# Fitting a minibinder to a bacterial cell division protein, swap by swap

An exposed hydrophobic surface poses a problem of shape: many side chains can bury some of it, but few fit it closely. Our target, a bacterial cell division protein, offers such a site, with a greasy helix, aromatic loop residues and a neighboring strand, bordered by charges. Everything said here about structure and binding comes from computational prediction, not measurement.

Target sequence: MPTIRIETLIKAPIERVFDLSRSIDLHQLSTHQTNEKAIAGRLSGLIELHETVTWRARHFGIYQKLSVAITAFDRPYRFEDKMLKGAFESMEHTHLFEQQAEGTNMIDIFTFKAPLGILGWVAEKLFLTAYMTDFLKKRNETIRSVAESEQWKQFV

Starting 88-residue minibinder: MTKEEFLERVDELQERFDAIFEGEGDGEIDEEKFDEEEMALYQFLNGLKYAGEKYNIEELSEEEQELYLFALEVGEEKLEEIKEKRAQ

In silico complex, binder last:
């Protein structure tokens, strides 16, 4: 079961980084390559504990839906989401935030399992982990860019 | 195996996959009609294309190159399984 860990140093206050990371609007902006849209649950603003969102996005030639719920929330240090329904067999995403002298260290821990036995195992090994890592890194660069500029005021 | 040879094999598998649905009226693939295994194989083949385009297979380790070859075998086996299921 692959686990992706990404650390992103952002020169911005921890509360700003935390709130940007849970912005439905910013997520859609950060993932334009996949044309990702919120289609159910919370459709805009800042997602909160026990709320859900259903994303529709294009991955590997197919539009897919991914429904997640926020299952843990300790502002501004941590929140977690888990898949309710989607293309994975399972998926969890832990968001951690640490205050540092010159900003915030944003830590993403993304754990997933692809379905369908050997087909899923090959996908995880060959391309899916690399794809998801790149996807998360691009998302995180958008959050950093927004957090470190005046643009954050549009989302929080 | 060269990058070009790998991509040619992926293209061939994609064409065979598409051919399963040949004669579906408008000639376009309708992803909403795929069952779970068909959808998974379609995405898997697109994923192989992604990997083959992103990396130069010849520069990878021998073990990694063997994984690419294994992936083609897995894709072909699943393709044949789907074809047999739909023929029944």

The binder meets the site mainly through its helices 2 and 3. Each step makes one or more swaps in the baseline, meaning the best design so far. Residues belong to the binder unless marked as the target's.

## Step 1: alanine 71 to leucine, valine 74 to serine

In helix 3, Ala71 grazes target Val122 and Leu126, while Val74 rests on target Ile118 and Leu119. The binder carrying both swaps is predicted to underperform the baseline badly.

Leu71 presses against target Leu119, Val122 and Leu126, Ser74 loses target Ile118, and the binder shifts. Crowding, a hydroxyl in greasy surroundings, or both could be responsible.

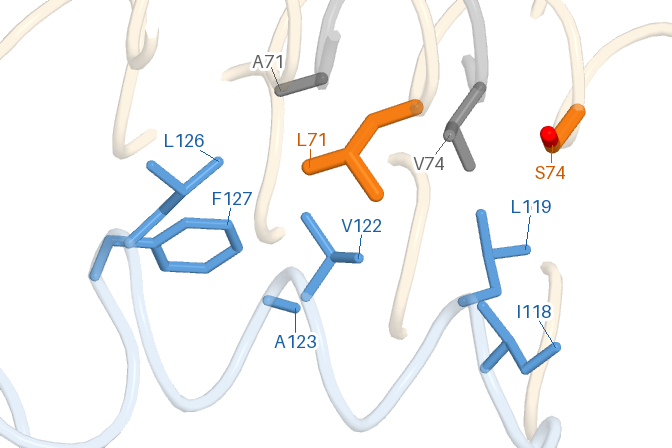
Alanine 71 to leucine and valine 74 to serine near target Ile118, Leu119, Val122 and Leu126, with old side chains gray, new ones orange and target residues blue. Each close-up shows one of several predicted models, with close polar atoms joined by dashes; the discussion ignores those that don't recur across predictions.

## Step 2: lysine 54 to arginine

Lys54, in helix 2, has no lasting contact with the target. According to the prediction, the arginine variant binds better, and it becomes the baseline.

Arg54 lies against target Ala130 and forms a salt bridge with target Asp134, which also gains a hydrogen bond from binder Tyr50. Arginine's longer reach and broad charged tip probably help.

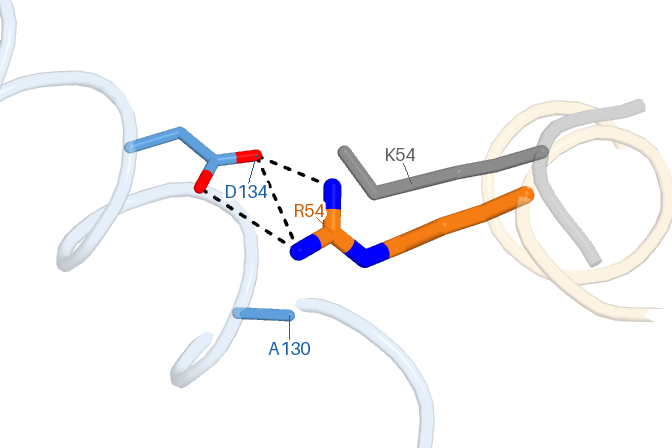
Lysine 54 to arginine beside target Ala130 and Asp134.

## Step 3: alanine 40 to methionine, leucine 48 to alanine

In helix 2, Ala40 brushes target Leu116 and Leu119, and Leu48 leans on target Phe127. Predicted affinity is about level, so the baseline stays.

Met40 reaches target Pro115 and Leu116, while Ala48 only skims target Leu126 and Phe127. Packing gained at one spot may offset packing lost at the other.

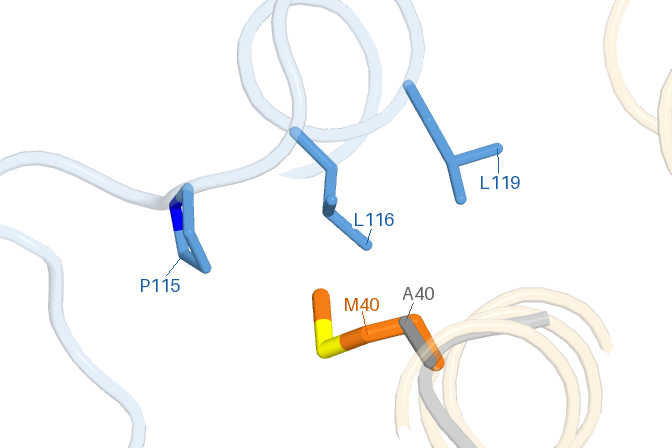
Alanine 40 to methionine near target Pro115, Leu116 and Leu119.

## Step 4: isoleucine 29 to methionine, arginine 54 to glutamate

Loop residue Ile29 touches target Ile62, and Arg54 pairs with target Asp134. This binder is predicted to fall far short of the baseline.

No reliable bound arrangement emerges. Repulsion between Glu54 and target Asp134 is plausible, but the methionine may contribute too.

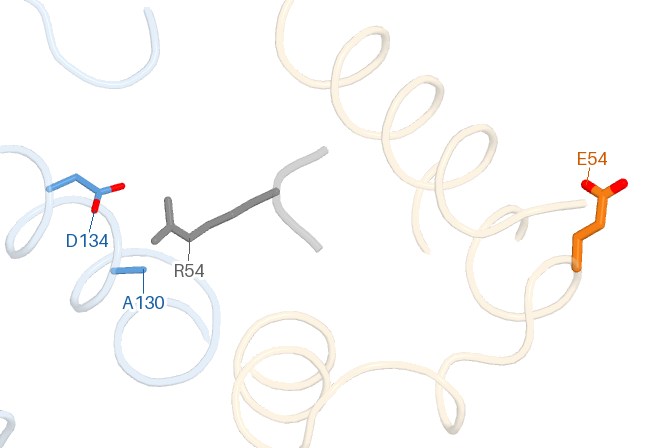
Arginine 54 to glutamate, overlaid on the earlier pose, near target Ala130 and Asp134.

## Step 5: aspartate 35 to threonine, glutamine 43 to alanine

Asp35, in a loop, has no steady partner. Gln43, in helix 2, touches target Phe60 and Ile62 and hydrogen-bonds to target Gln64 and the backbone of target His59. The prediction has this variant binding better, and both swaps join the baseline.

Ala43 keeps only target Ile62, and Thr35 makes no lasting contact, so the contacts do not explain the gain. Alanine may suit the helix and a tight space, though neither swap is tested alone.

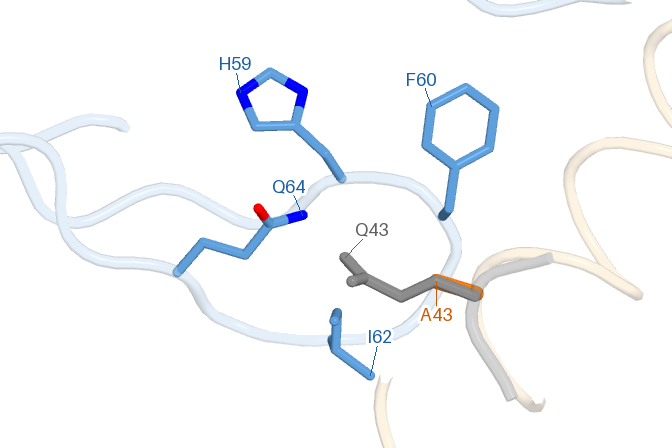
Glutamine 43 to alanine near target His59, Phe60, Ile62 and Gln64.

## Step 6: alanine 43 to serine, asparagine 46 to serine, glycine 47 to proline, leucine 48 to isoleucine

Along helix 2, Ala43 meets target Ile62, Asn46 hydrogen-bonds to the backbone of target Phe60, Gly47 grazes target Phe60 and Phe127, and Leu48 rests on the latter. Predicted affinity drops far below the baseline's.

The binder cannot be placed with confidence. Proline inside a helix is a natural suspect, since it breaks backbone hydrogen bonding, but any of these swaps could matter.

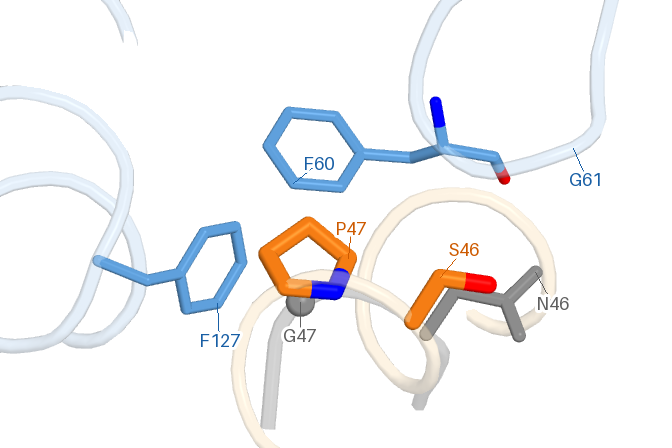
Asparagine 46 to serine and glycine 47 to proline, overlaid on the earlier pose, near target Phe60, Gly61 and Phe127.

## Step 7: alanine 43 to glycine, alanine 51 to glutamine, arginine 54 to glutamine, tyrosine 68 to phenylalanine

Ala43 touches target Ile62, Arg54 engages target Ala130 and Asp134, and both Ala51 (helix 2) and Tyr68 (helix 3) meet target Leu126. With these swaps, the binder is expected to trail the baseline by a wide margin.

Gln51 adds a hydrogen bond to the backbone of target Leu126, and Phe68 keeps its packing. However, Gly43 hardly reaches the target and Gln54 loses the salt bridge. Those losses, or glycine loosening the helix, may dominate.

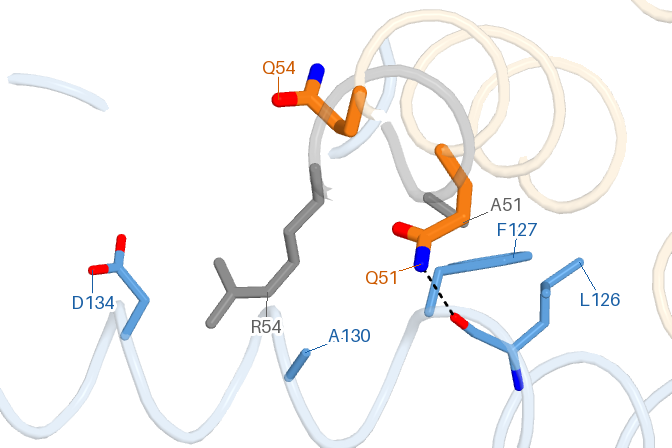
Alanine 51 and arginine 54 to glutamine near target Leu126, Phe127, Ala130 and Asp134.

## Step 8: tyrosine 50 to glutamate, alanine 51 to phenylalanine

Tyr50, in helix 2, nestles among target Phe60, Phe127 and Tyr131 and hydrogen-bonds to target Asp134. Ala51 touches target Leu126. As modelled, the variant binds worse than the baseline.

Glu50 merely brushes target Phe60, while Phe51 takes over target Phe127 and Tyr131. Ala43 loses target Ile62, suggesting that the new ring may unseat the helix, although its effect is not isolated.

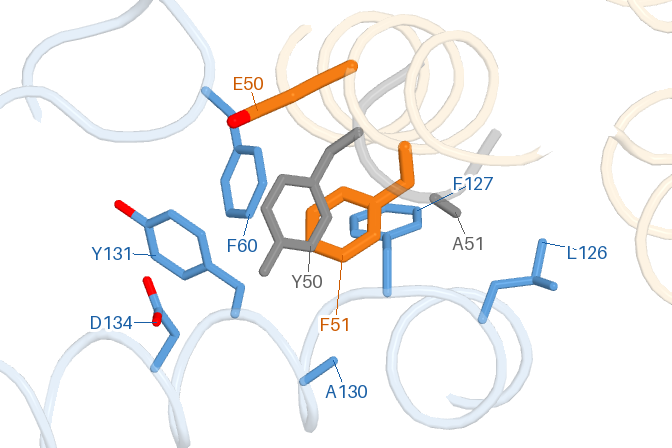
Tyrosine 50 to glutamate and alanine 51 to phenylalanine near target Phe60, Leu126, Phe127 and Tyr131.

## Step 9: methionine 39 to leucine

Met39, in helix 2, lies against target Ile62. Computed affinity is essentially retained, and the baseline stands.

Leu39 covers the same residue, so either hydrophobic side chain seems adequate. A new hydrogen bond from Glu31 to the backbone of target Tyr63 brings no clear benefit.

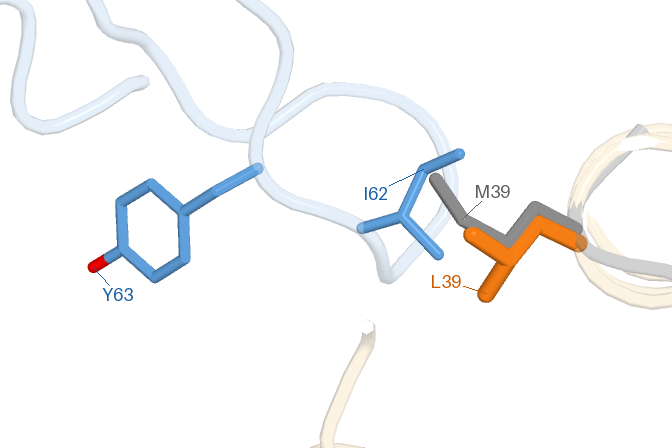
Methionine 39 to leucine beside target Ile62 and Tyr63.

## Step 10: lysine 78 to alanine

Lys78, in helix 3, has no regular target partner. The binder carrying alanine is predicted to roughly match the baseline, which is kept.

Ala78 just grazes target Leu119, consistent with a peripheral position.

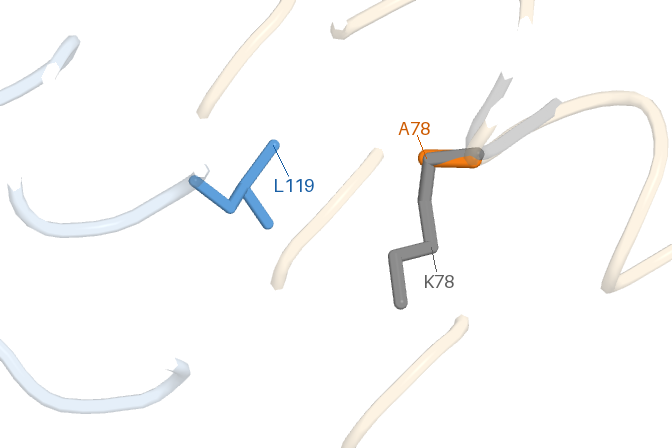
Lysine 78 to alanine near target Leu119.

## Step 11: leucine 69 to alanine

Leu69, also in helix 3, makes no sustained target contact. According to the prediction, this variant binds much like the baseline, and it is not adopted.

Ala69 likewise stays off the target. Elsewhere, Asp30 gains a salt bridge to target Arg56 and Phe70 loses target Trp121, changes that may cancel.

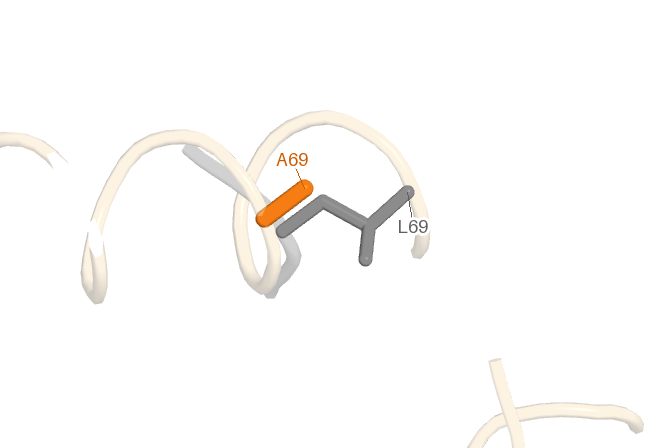
Leucine 69 to alanine, with no target residue close enough to draw.

## Step 12: phenylalanine 70 to leucine

From helix 3, Phe70 spans target Ile118, Trp121 and Val122. Predicted affinity holds about steady, leaving the baseline in place.

Leu70 keeps only target Val122, while Glu31 picks up target Tyr63. The ring's wider coverage appears dispensable.

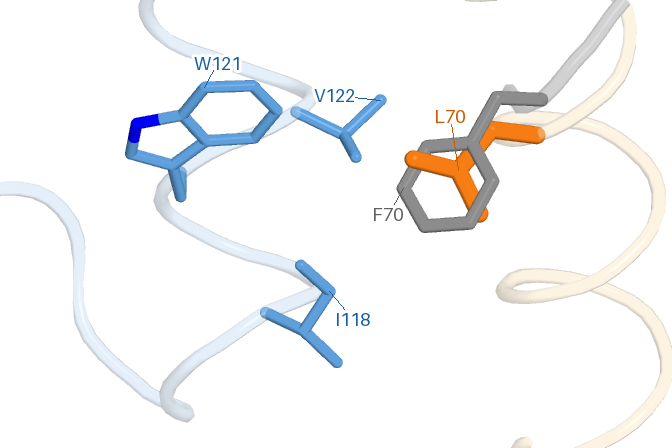
Phenylalanine 70 to leucine near target Ile118, Trp121 and Val122.

## Step 13: phenylalanine 44 to histidine

Phe44, in helix 2, sits among target Leu119, Val122, Ala123 and Phe127. The histidine version is predicted to underperform the baseline.

His44 loses target Ala123 and Phe127. Its smaller, polar ring probably suits this oily hollow less well.

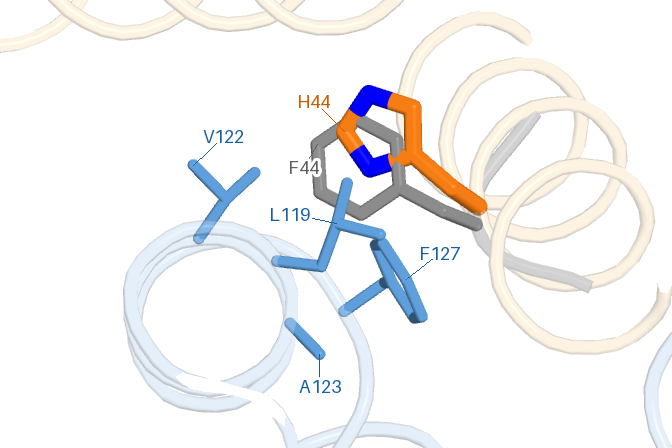
Phenylalanine 44 to histidine among target Leu119, Val122, Ala123 and Phe127.

## Step 14: tyrosine 68 to leucine

Tyr68 rests on target Leu126. In the prediction, the leucine variant binds worse than the baseline.

Leu68 still touches that residue, so the contacts offer no clear explanation. A flat ring may fit better or help brace the binder's own helices.

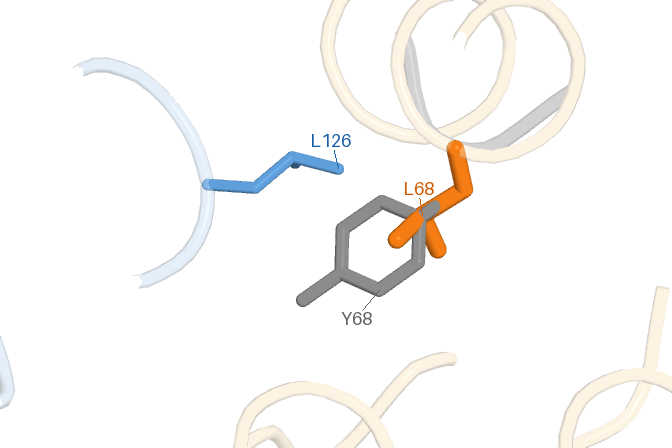
Tyrosine 68 to leucine beside target Leu126.

## Step 15: glycine 25 to threonine, tyrosine 50 to glutamate, arginine 54 to alanine, lysine 78 to alanine

Gly25, in a loop, and Lys78 lack steady contacts. Tyr50 meets target Phe60, Phe127 and Tyr131, Arg54 meets target Ala130, and both bond to target Asp134. Predicted affinity improves, and all four swaps enter the baseline.

Glu50 keeps only target Phe60, Ala78 skims target Leu119, and Thr25 and Ala54 have no stable partners. Asp30 gains a salt bridge to target Arg56, but that also appears in step 11 without a net benefit, so the cause is unclear. Glu50 also features in the weaker variant of step 8, a reminder not to judge one swap by its group's result.

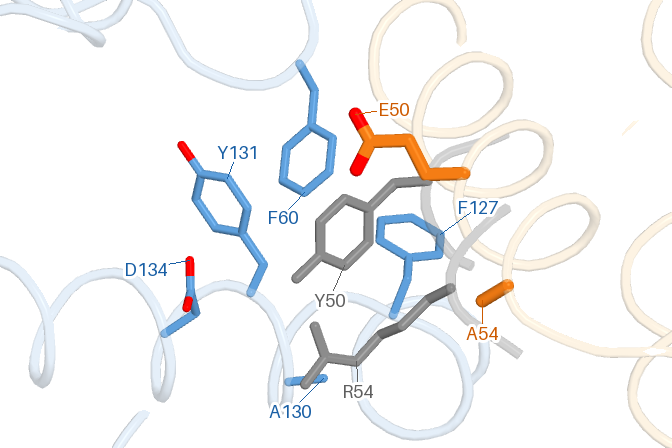
Tyrosine 50 to glutamate and arginine 54 to alanine near target Phe60, Phe127, Ala130, Tyr131 and Asp134.

## Step 16: phenylalanine 44 to leucine

Phe44 still contacts target Leu119, Val122, Ala123 and Phe127. The binder carrying leucine is expected to fall far behind the baseline.

Leu44 loses target Ala123, and Glu50 slips off target Phe60. Together with the histidine result, this suggests that the hollow needs a side chain that is large, flat and nonpolar all at once.

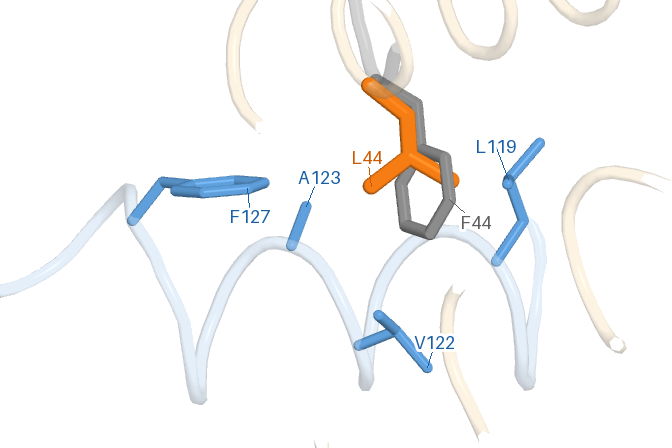
Phenylalanine 44 to leucine among target Leu119, Val122, Ala123 and Phe127.

## Step 17: glutamate 28 to asparagine, alanine 43 to glutamine

Loop residue Glu28 forms a salt bridge with target Arg56 and touches target Tyr63, while Ala43 meets target Ile62. By the prediction, this variant binds worse than the baseline.

Gln43 recovers its earlier hydrogen bonds, but Asn28 disengages. Ile29 loses its backbone hydrogen bond to target Tyr63, and Asp30 and Glu31 lose salt bridges to target Arg56 and Lys65. Either the missing charge or the added bulk could dislodge the loop.

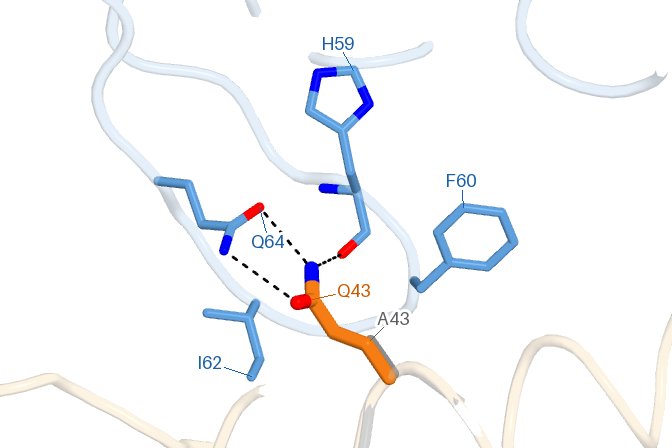
Alanine 43 to glutamine near target His59, Phe60, Ile62 and Gln64.

## Step 18: alanine 43 to phenylalanine

Ala43 sets just a methyl group against target Ile62. With phenylalanine there, predicted affinity is greatly diminished versus the baseline.

Phe43 contacts target Phe60, Ile62 and Gln64, yet the same bonds from Ile29, Asp30 and Glu31 vanish. This lone swap suggests that bulk at position 43 pries the loop off the target's strand.

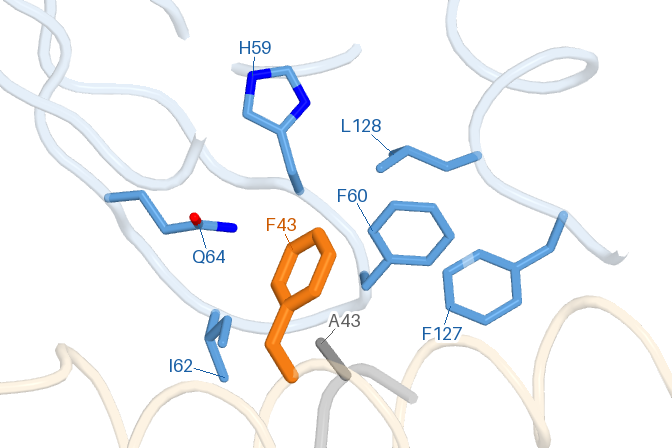
Alanine 43 to phenylalanine near target Phe60, Ile62, Gln64 and Phe127.

## The resulting design

The best design is the baseline from step 15, predicted to bind far better than the start. It carries glycine 25 to threonine, aspartate 35 to threonine, glutamine 43 to alanine, tyrosine 50 to glutamate, and lysines 54 and 78 to alanine. Its interface is modelled with confidence.

Final sequence: MTKEEFLERVDELQERFDAIFEGETDGEIDEEKFTEEEMALYAFLNGLKEAGEAYNIEELSEEEQELYLFALEVGEEALEEIKEKRAQ

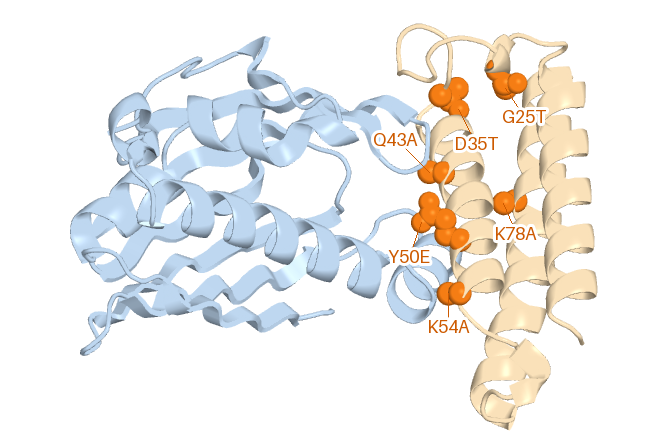
The final complex, with the target pale blue, the binder pale orange and side chains that differ from the start as orange spheres.

## What this target wants

The predictions favor a hydrophobic core built around Phe44, set among target Leu119, Val122, Ala123 and Phe127. Leu48, Ala51, Leu67, Tyr68, Phe70 and Val74 cover the surrounding patch. Position 68 prefers tyrosine to leucine, whereas position 70 accepts leucine.

Around the target's strand, they favor a small alanine at 43, methionine or leucine at 39, and Tyr42, all against target Ile62, with Asn46 bonding to the backbone of target Phe60. In the best model, the acidic loop from Glu28 to Glu31 pairs with target Arg56, Lys65 and the backbone of target Tyr63. An arginine at 54 facing target Asp134 helps in one setting but is not essential.

The predictions argue against bulk at 43 and against histidine or leucine at 44. More tentatively, since these swaps come in groups, they discourage proline within helix 2, glycine at 43, large residues at 51 or 71, serine at 74, and glutamate at 54. Throughout, they favor a side chain that leaves the whole interface seated over one that merely adds local contacts.